# Designing a minibinder against a HicB-like antitoxin

The target is the HicB-like antitoxin of toxin-antitoxin system domain-containing protein from Levilactobacillus.

Target sequence: MAKTQIVVYPAVFIKDTETNTFTVIFPDIPSAISQADTLGMAMVNAEEVLGLMLYDEETRPVASPLKKIQEDYPRDQVQLVAVDLVKAGKMVSKPLVKKNTTIPADLAREASARGINFSAVLTNALKHELEKA

Starting binder sequence: SEARLFRELFDAIVKRDPERVEDALESILRRRRGGLSPEGREMAERIEVAAERGDFKEAWKMMRALQESLRQ

The two are predicted to dock like this:
Amino acid sequence: MAKTQIVVYPAVFIKDTETNTFTVIFPDIPSAISQADTLGMAMVNAEEVLGLMLYDEETRPVASPLKKIQEDYPRDQVQLVAVDLVKAGKMVSKPLVKKNTTIPADLAREASARGINFSAVLTNALKHELEKA
Amino acid sequence: SEARLFRELFDAIVKRDPERVEDALESILRRRRGGLSPEGREMAERIEVAAERGDFKEAWKMMRALQESLRQ
């Protein structure tokens, strides 16, 4: 079982000046289109989507050379994006599940009013309980 | 904005969280000006079904198709 499997593809970061957002495309992987409000988030999202599209593919497109993509998109930011497909696959194999539960109504209302993420709190509490010997 | 409405759906799918996918889709249906066409509602249902069965790659692809349909 491989511990890592790094793949690299050129990505094009297209700034939409009307909305002031970034669209990221991978010319070799058409389904891996993403968007973000900032370049930094666009880089994060691009890696995540690349992994999501490729983690379970037995065969993958050959990556185009960076220089060719730069020539095709001379006015856009073009750069390589890498992802670890083993890590991406592990993210998918740990699915989140719905658990119906009952909590006091006043607690639920107050937590909702404060914007508390119920599933995040529950997950952390369960992790703590599971660490007890 | 419409980008903000879909940002939560984007994050829910990437984080593989079917409850958040359902909530985000409900928010889009409730808060989007003009709502969704019958075709858009069908796409939203398919996103939810895909997420519920753990098929987040399909959920992502259908979300992209829904977004594309709304730009026209």

All structures and binding outcomes here are computed predictions, not measurements.

## 1. Arg7 to Ala

The binder's Arg7 to Ala variant shows essentially unchanged predicted binding. Arg7, on helix 1, forms a salt bridge with target Asp37, while the alanine cannot be placed reliably. The bridge appears dispensable, and the starting design remains the running best.

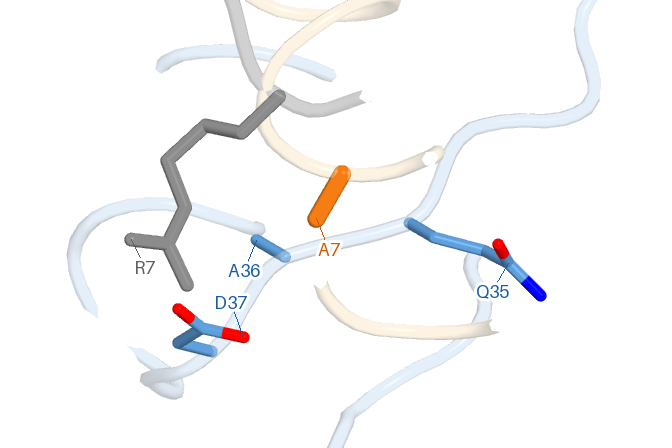
Arg7 to Ala near target Gln35, Ala36 and Asp37, with the old side chain gray, the new one orange and target residues blue. Dashes in these pictures mark polar contacts in a single prediction; a bond that most other predictions lack is treated as absent in the text.

## 2. Phe10 to Ile

The Phe10 to Ile variant is predicted to associate about as readily as the running best. This helix 1 position trades packing against target Asn45 and Val49 for Gln35. Other contacts lapse at little apparent cost, including binder Lys15's salt bridge to target Glu48. Phe10 stays.

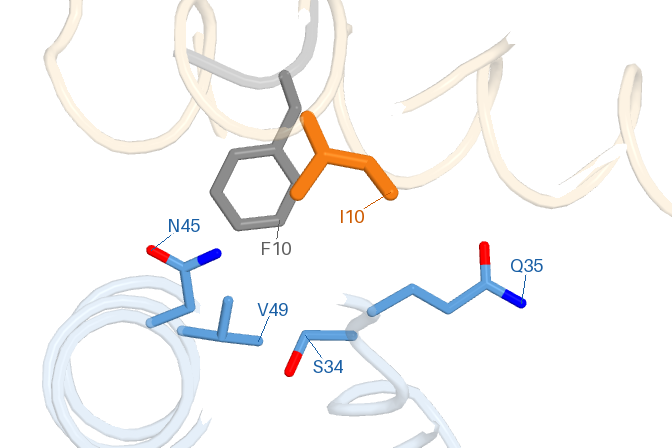
Phe10 to Ile among target Ser34, Gln35, Asn45 and Val49.

## 3. Ser27 to Ala and Ile47 to Val

With Ser27 to Ala and Ile47 to Val in place, modelled binding is about the same. These positions, on helices 2 and 3, make no consistent contact with the target before or after. Neither swap is kept.

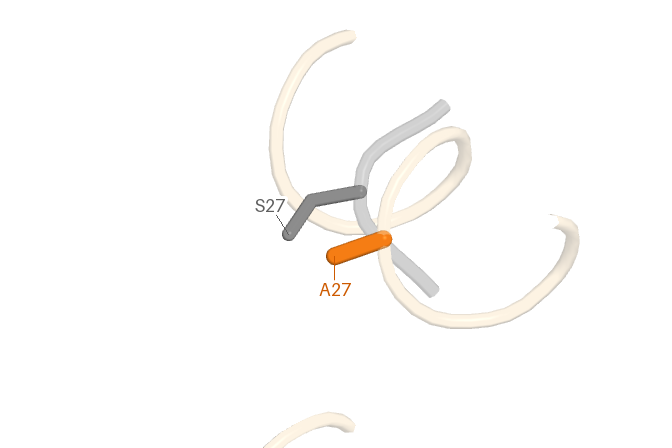
Ser27 to Ala, with no target residue near enough to draw.

## 4. Arg7 to Val

Under Arg7 to Val, predicted affinity moves upward. Valine gives up the salt bridge to target Asp37 and rests against Ala36. Elsewhere, binder Gln67 gains a hydrogen bond to target Gln35, and binder Lys15 loses its bridge to target Glu48. Since alanine brings no gain, the benefit probably comes from valine's branched, nonpolar shape more than from removing charge. This becomes the running best.

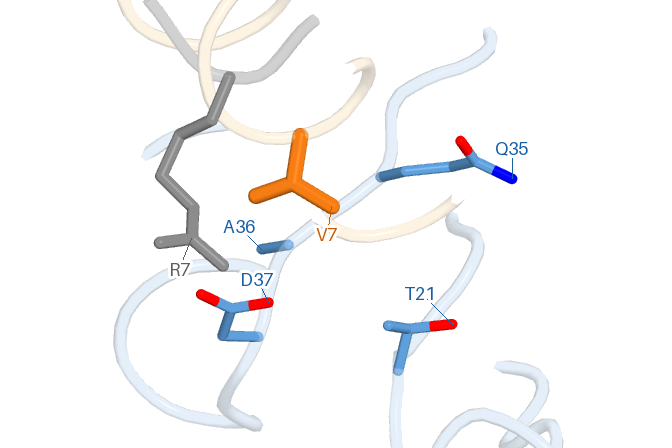
Arg7 to Val beside target Thr21, Gln35, Ala36 and Asp37.

## 5. Phe6 to Thr

The Phe6 to Thr variant shows reduced predicted binding. Both side chains only graze target Gln35, so the contacts do not explain the loss. Threonine's weaker helix preference may unsettle helix 1. Phe6 stays.

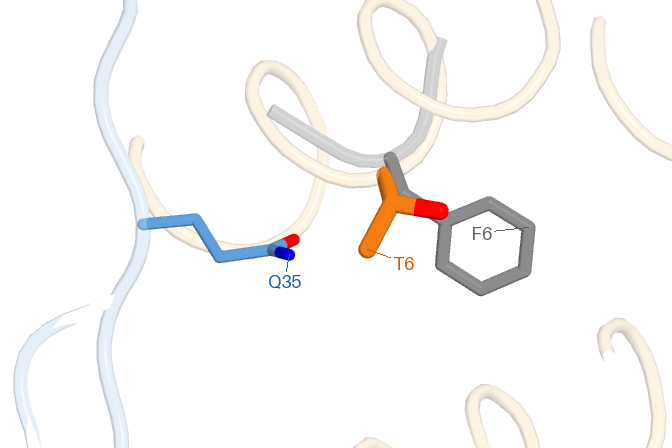
Phe6 to Thr next to target Gln35.

## 6. Phe56 to Ile and Lys57 to Met

The variant combining Phe56 to Ile and Lys57 to Met is predicted to associate far less readily. On helix 4, Phe56 only brushes target Leu52. Lys57 lies against target Leu52 and Met53, hydrogen-bonds to the Met53 backbone, and forms salt bridges with Asp56 and Glu57. Neither replacement has a reliable placement. Losing the charged amine is a likely cause, though this variant cannot separate the swaps. Both are dropped.

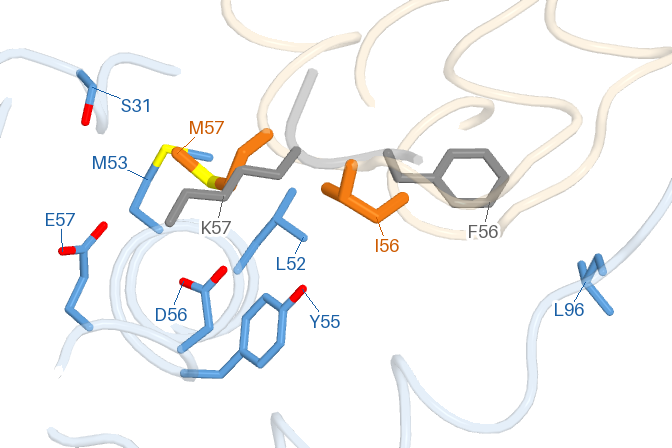
Lys57 to Met and Phe56 to Ile, overlaid on the earlier design's pose, near target Leu52, Met53, Asp56 and Glu57.

## 7. Phe10 to Trp

With Phe10 to Trp in place, computed binding is weaker. In the running best, Phe10 sits against target Ser34 and Gln35, whereas the tryptophan's position is uncertain. Given that isoleucine is tolerated, the double ring may be too bulky beside this target strand. Phe10 stays.

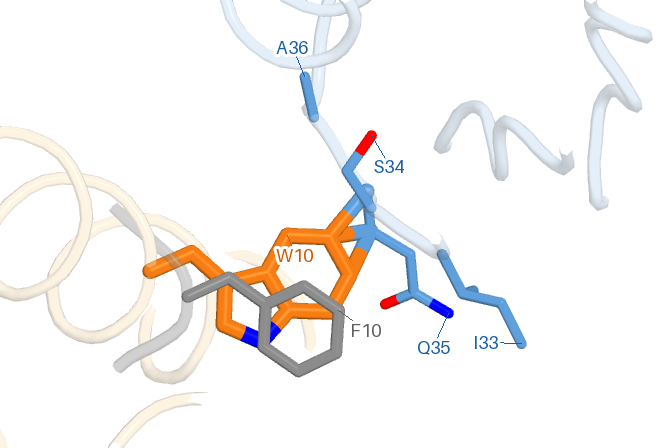
Phe10 to Trp alongside target Ile33, Ser34, Gln35 and Ala36.

## 8. Lys57 to Ala

Under Lys57 to Ala, predicted affinity moves sharply downward. The alanine has no well-defined placement, and its methyl group cannot supply lysine's salt bridges to target Asp56 and Glu57 or its hydrogen bond to the Met53 backbone. This single swap points to Lys57 as an anchor at the acidic loop, and lysine is retained.

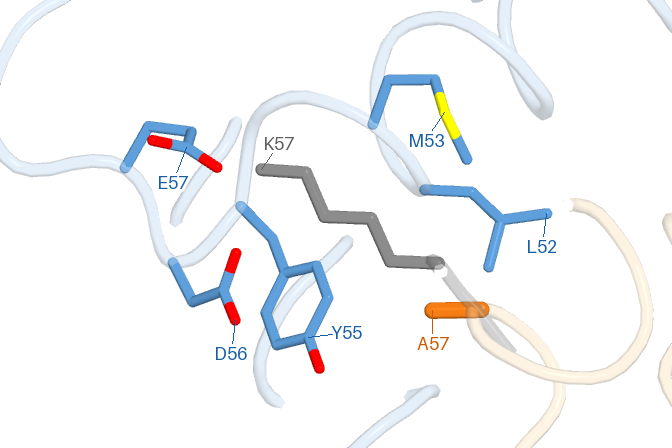
Lys57 to Ala facing target Leu52, Met53, Tyr55, Asp56 and Glu57.

## 9. Trp60 to His

The Trp60 to His variant shows greatly improved predicted binding. On helix 4, Trp60 contacts target Ser34, Val49, Leu52 and Met53 and hydrogen-bonds to the Ser31 backbone. Histidine keeps the Val49 and Met53 contacts and bonds to the target's Ile33 backbone instead.

Helix 1 also gains contacts: binder Val7 with target Thr21, binder Asp11 with target Asn45, and binder Val14 with target Val49. The smaller ring plausibly lets the binder seat more closely. This becomes the running best.

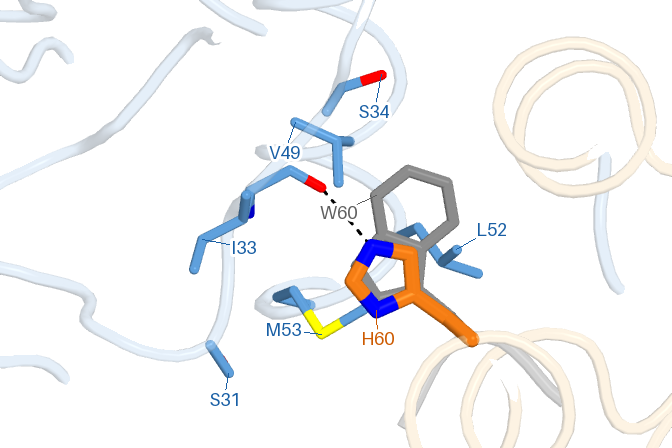
Trp60 to His among target Ser31, Ile33, Ser34, Val49, Leu52 and Met53.

## 10. Phe6 to Trp and Arg64 to Leu

The variant with Phe6 to Trp and Arg64 to Leu is predicted to associate far more readily. Position 6 still only skims target Gln35. On helix 4, Leu64 keeps arginine's contact with target Ile33 and adds Ser31, whose backbone also gains a hydrogen bond with binder His60. Leucine may suit the nonpolar Ile33 better than a charged side chain does, but neither swap can be credited alone. Both enter the running best.

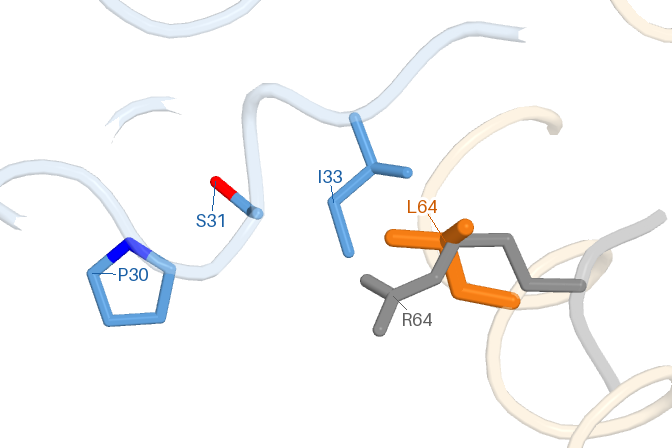
Arg64 to Leu beside target Pro30, Ser31 and Ile33.

## 11. Pro18 to Glu and His60 to Trp

With Pro18 to Glu and His60 to Trp in place, modelled binding is far weaker. On helix 2, Glu18 loses proline's contact with target Leu96. Trp60 retains both backbone hydrogen bonds, yet helix 1 loses contacts with target Ile33, Asn45 and Val49. That fits the idea that ring size matters at position 60, although glutamate may share responsibility. Neither swap is kept.

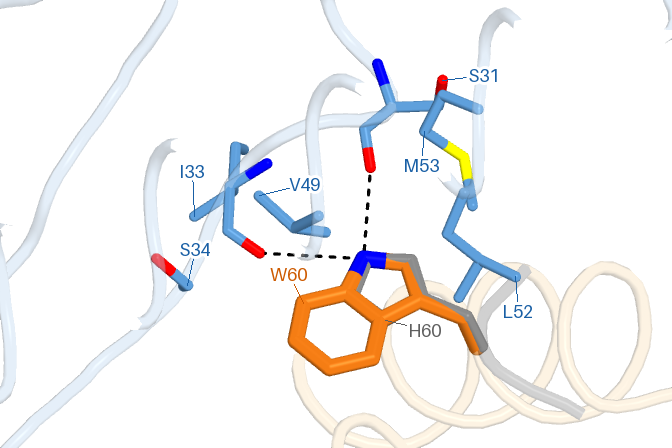
His60 to Trp among target Ser31, Ile33, Ser34, Val49, Leu52 and Met53.

## 12. Val14 to Leu

Under Val14 to Leu, predicted affinity hardly moves. Either side chain on helix 1 meets target Asn45, Glu48 and Val49. Binder Lys15 regains its bridge to target Glu48, perhaps offsetting lost hydrogen bonds to target Asn45 and a lost contact with target Leu96. Val14 stays.

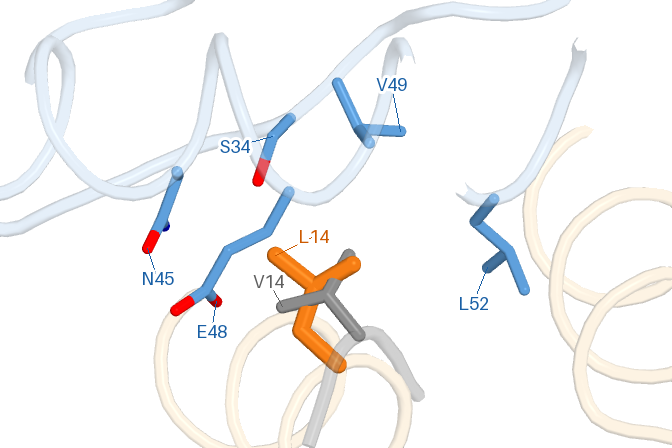
Val14 to Leu near target Asn45, Glu48 and Val49.

## 13. Pro18 to Leu and Val49 to Glu

The variant with binder swaps Pro18 to Leu and Val49 to Glu shows essentially unchanged predicted binding. Binder positions 17 and 18 both let go of target Leu96, suggesting this loop contact contributes little. Binder position 49, on helix 3, has no stable target contact either way. Neither swap is kept.

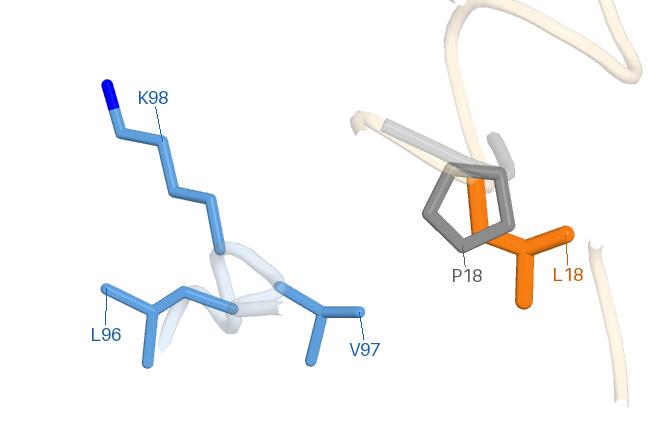
Pro18 to Leu near target Leu96, Val97 and Lys98.

## 14. Pro18 to Phe and Glu52 to Gln

The variant with Pro18 to Phe and Glu52 to Gln is expected to associate about as readily as the running best. Position 18 again loses target Leu96, and neutral Gln52 on helix 3 gives up the salt bridge to target Lys98. Both contacts seem peripheral, and the running best stands.

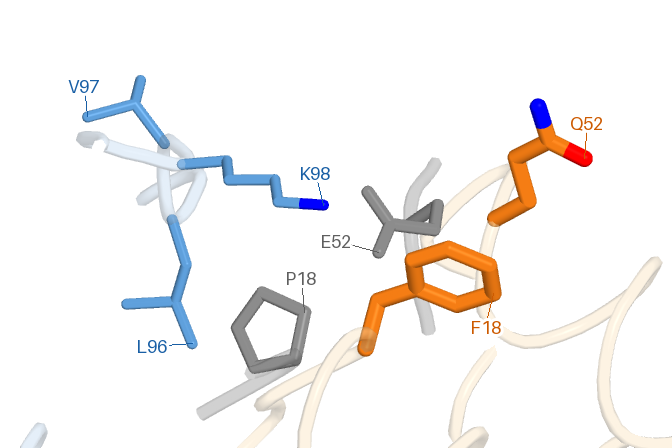
Pro18 to Phe and Glu52 to Gln near target Leu96, Val97 and Lys98.

## 15. Ala3 to Gly

With Ala3 to Gly in place, computed binding is about the same. Ala3, early in helix 1, rests on target Thr19, while glycine only brushes target Thr19 and Gln35. The methyl group apparently adds little, and the swap is not kept.

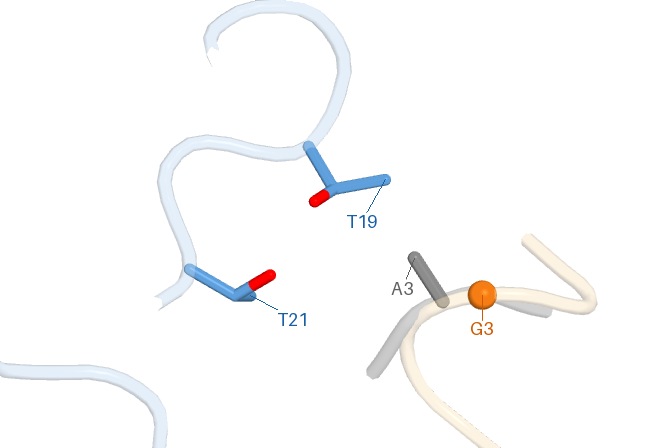
Ala3 to Gly beside target Thr19 and Thr21.

## 16. Ser27 to Ala

Under Ser27 to Ala alone, predicted affinity holds level. Neither side chain on helix 2 engages the target consistently, as in the earlier paired variant. Ser27 stays.

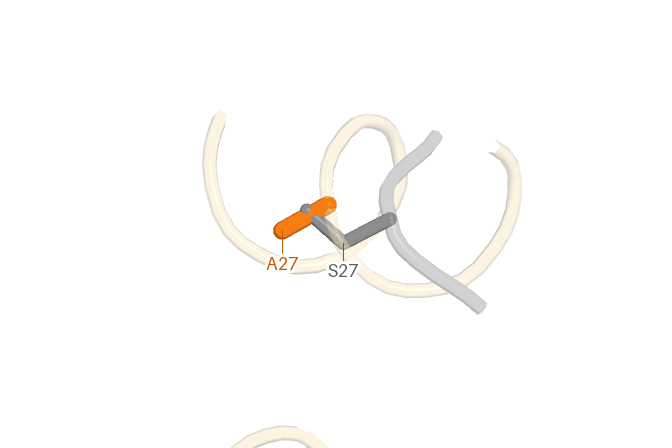
Ser27 to Ala, with no target residue within drawing range.

## 17. Asp11 to Gly and Glu45 to Ala

The variant with Asp11 to Gly and Glu45 to Ala shows little change in predicted binding. Binder positions 11 and 15, on helix 1, lose their hydrogen bonds to target Asn45, which suggests these bonds are optional. Binder position 45, on helix 3, has no lasting target contact in either form. Neither swap is kept.

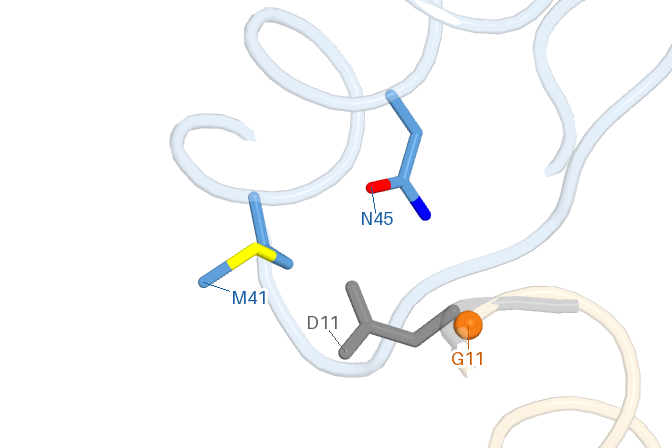
Asp11 to Gly near target Met41 and Asn45.

## The resulting design

The overall best is variant 10, carrying Phe6 to Trp, Arg7 to Val, Trp60 to His and Arg64 to Leu. It is predicted to bind far better than the start, with a confidently modelled interface.

Final sequence: SEARLWVELFDAIVKRDPERVEDALESILRRRRGGLSPEGREMAERIEVAAERGDFKEAHKMMLALQESLRQ

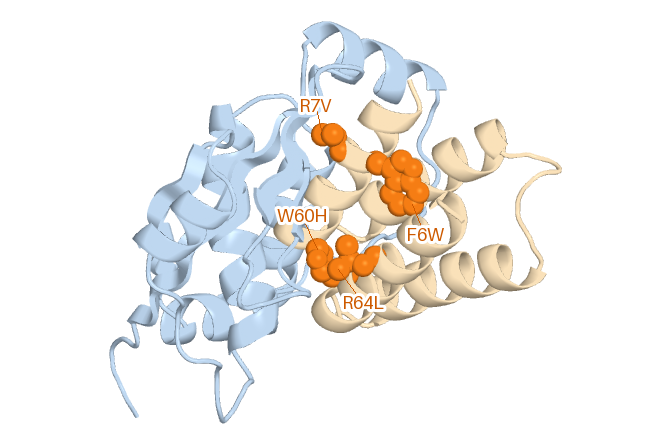
The whole final complex, with the target pale blue, the binder pale orange and side chains that differ from the start as orange spheres.

## What this target wants

The predictions favor an interface carried by binder helices 1 and 4. On helix 4, they favor lysine at 57 against target Asp56 and Glu57, and a compact histidine at 60 that packs against target Val49, Leu52 and Met53 while bonding to the Ser31 and Ile33 backbone. Leucine at 64, beside target Ile33, is favored jointly with tryptophan at 6.

On helix 1, they favor moderately sized nonpolar side chains: valine at 7 and phenylalanine at 10 along the target strand around Gln35, and valine or leucine at 14 against the target helix.

The changes to avoid are removing Lys57, placing tryptophan at 10 or 60, and placing threonine at 6. Hydrogen bonds to target Asn45 and contacts with target Leu96 and Lys98 can be lost at little predicted cost.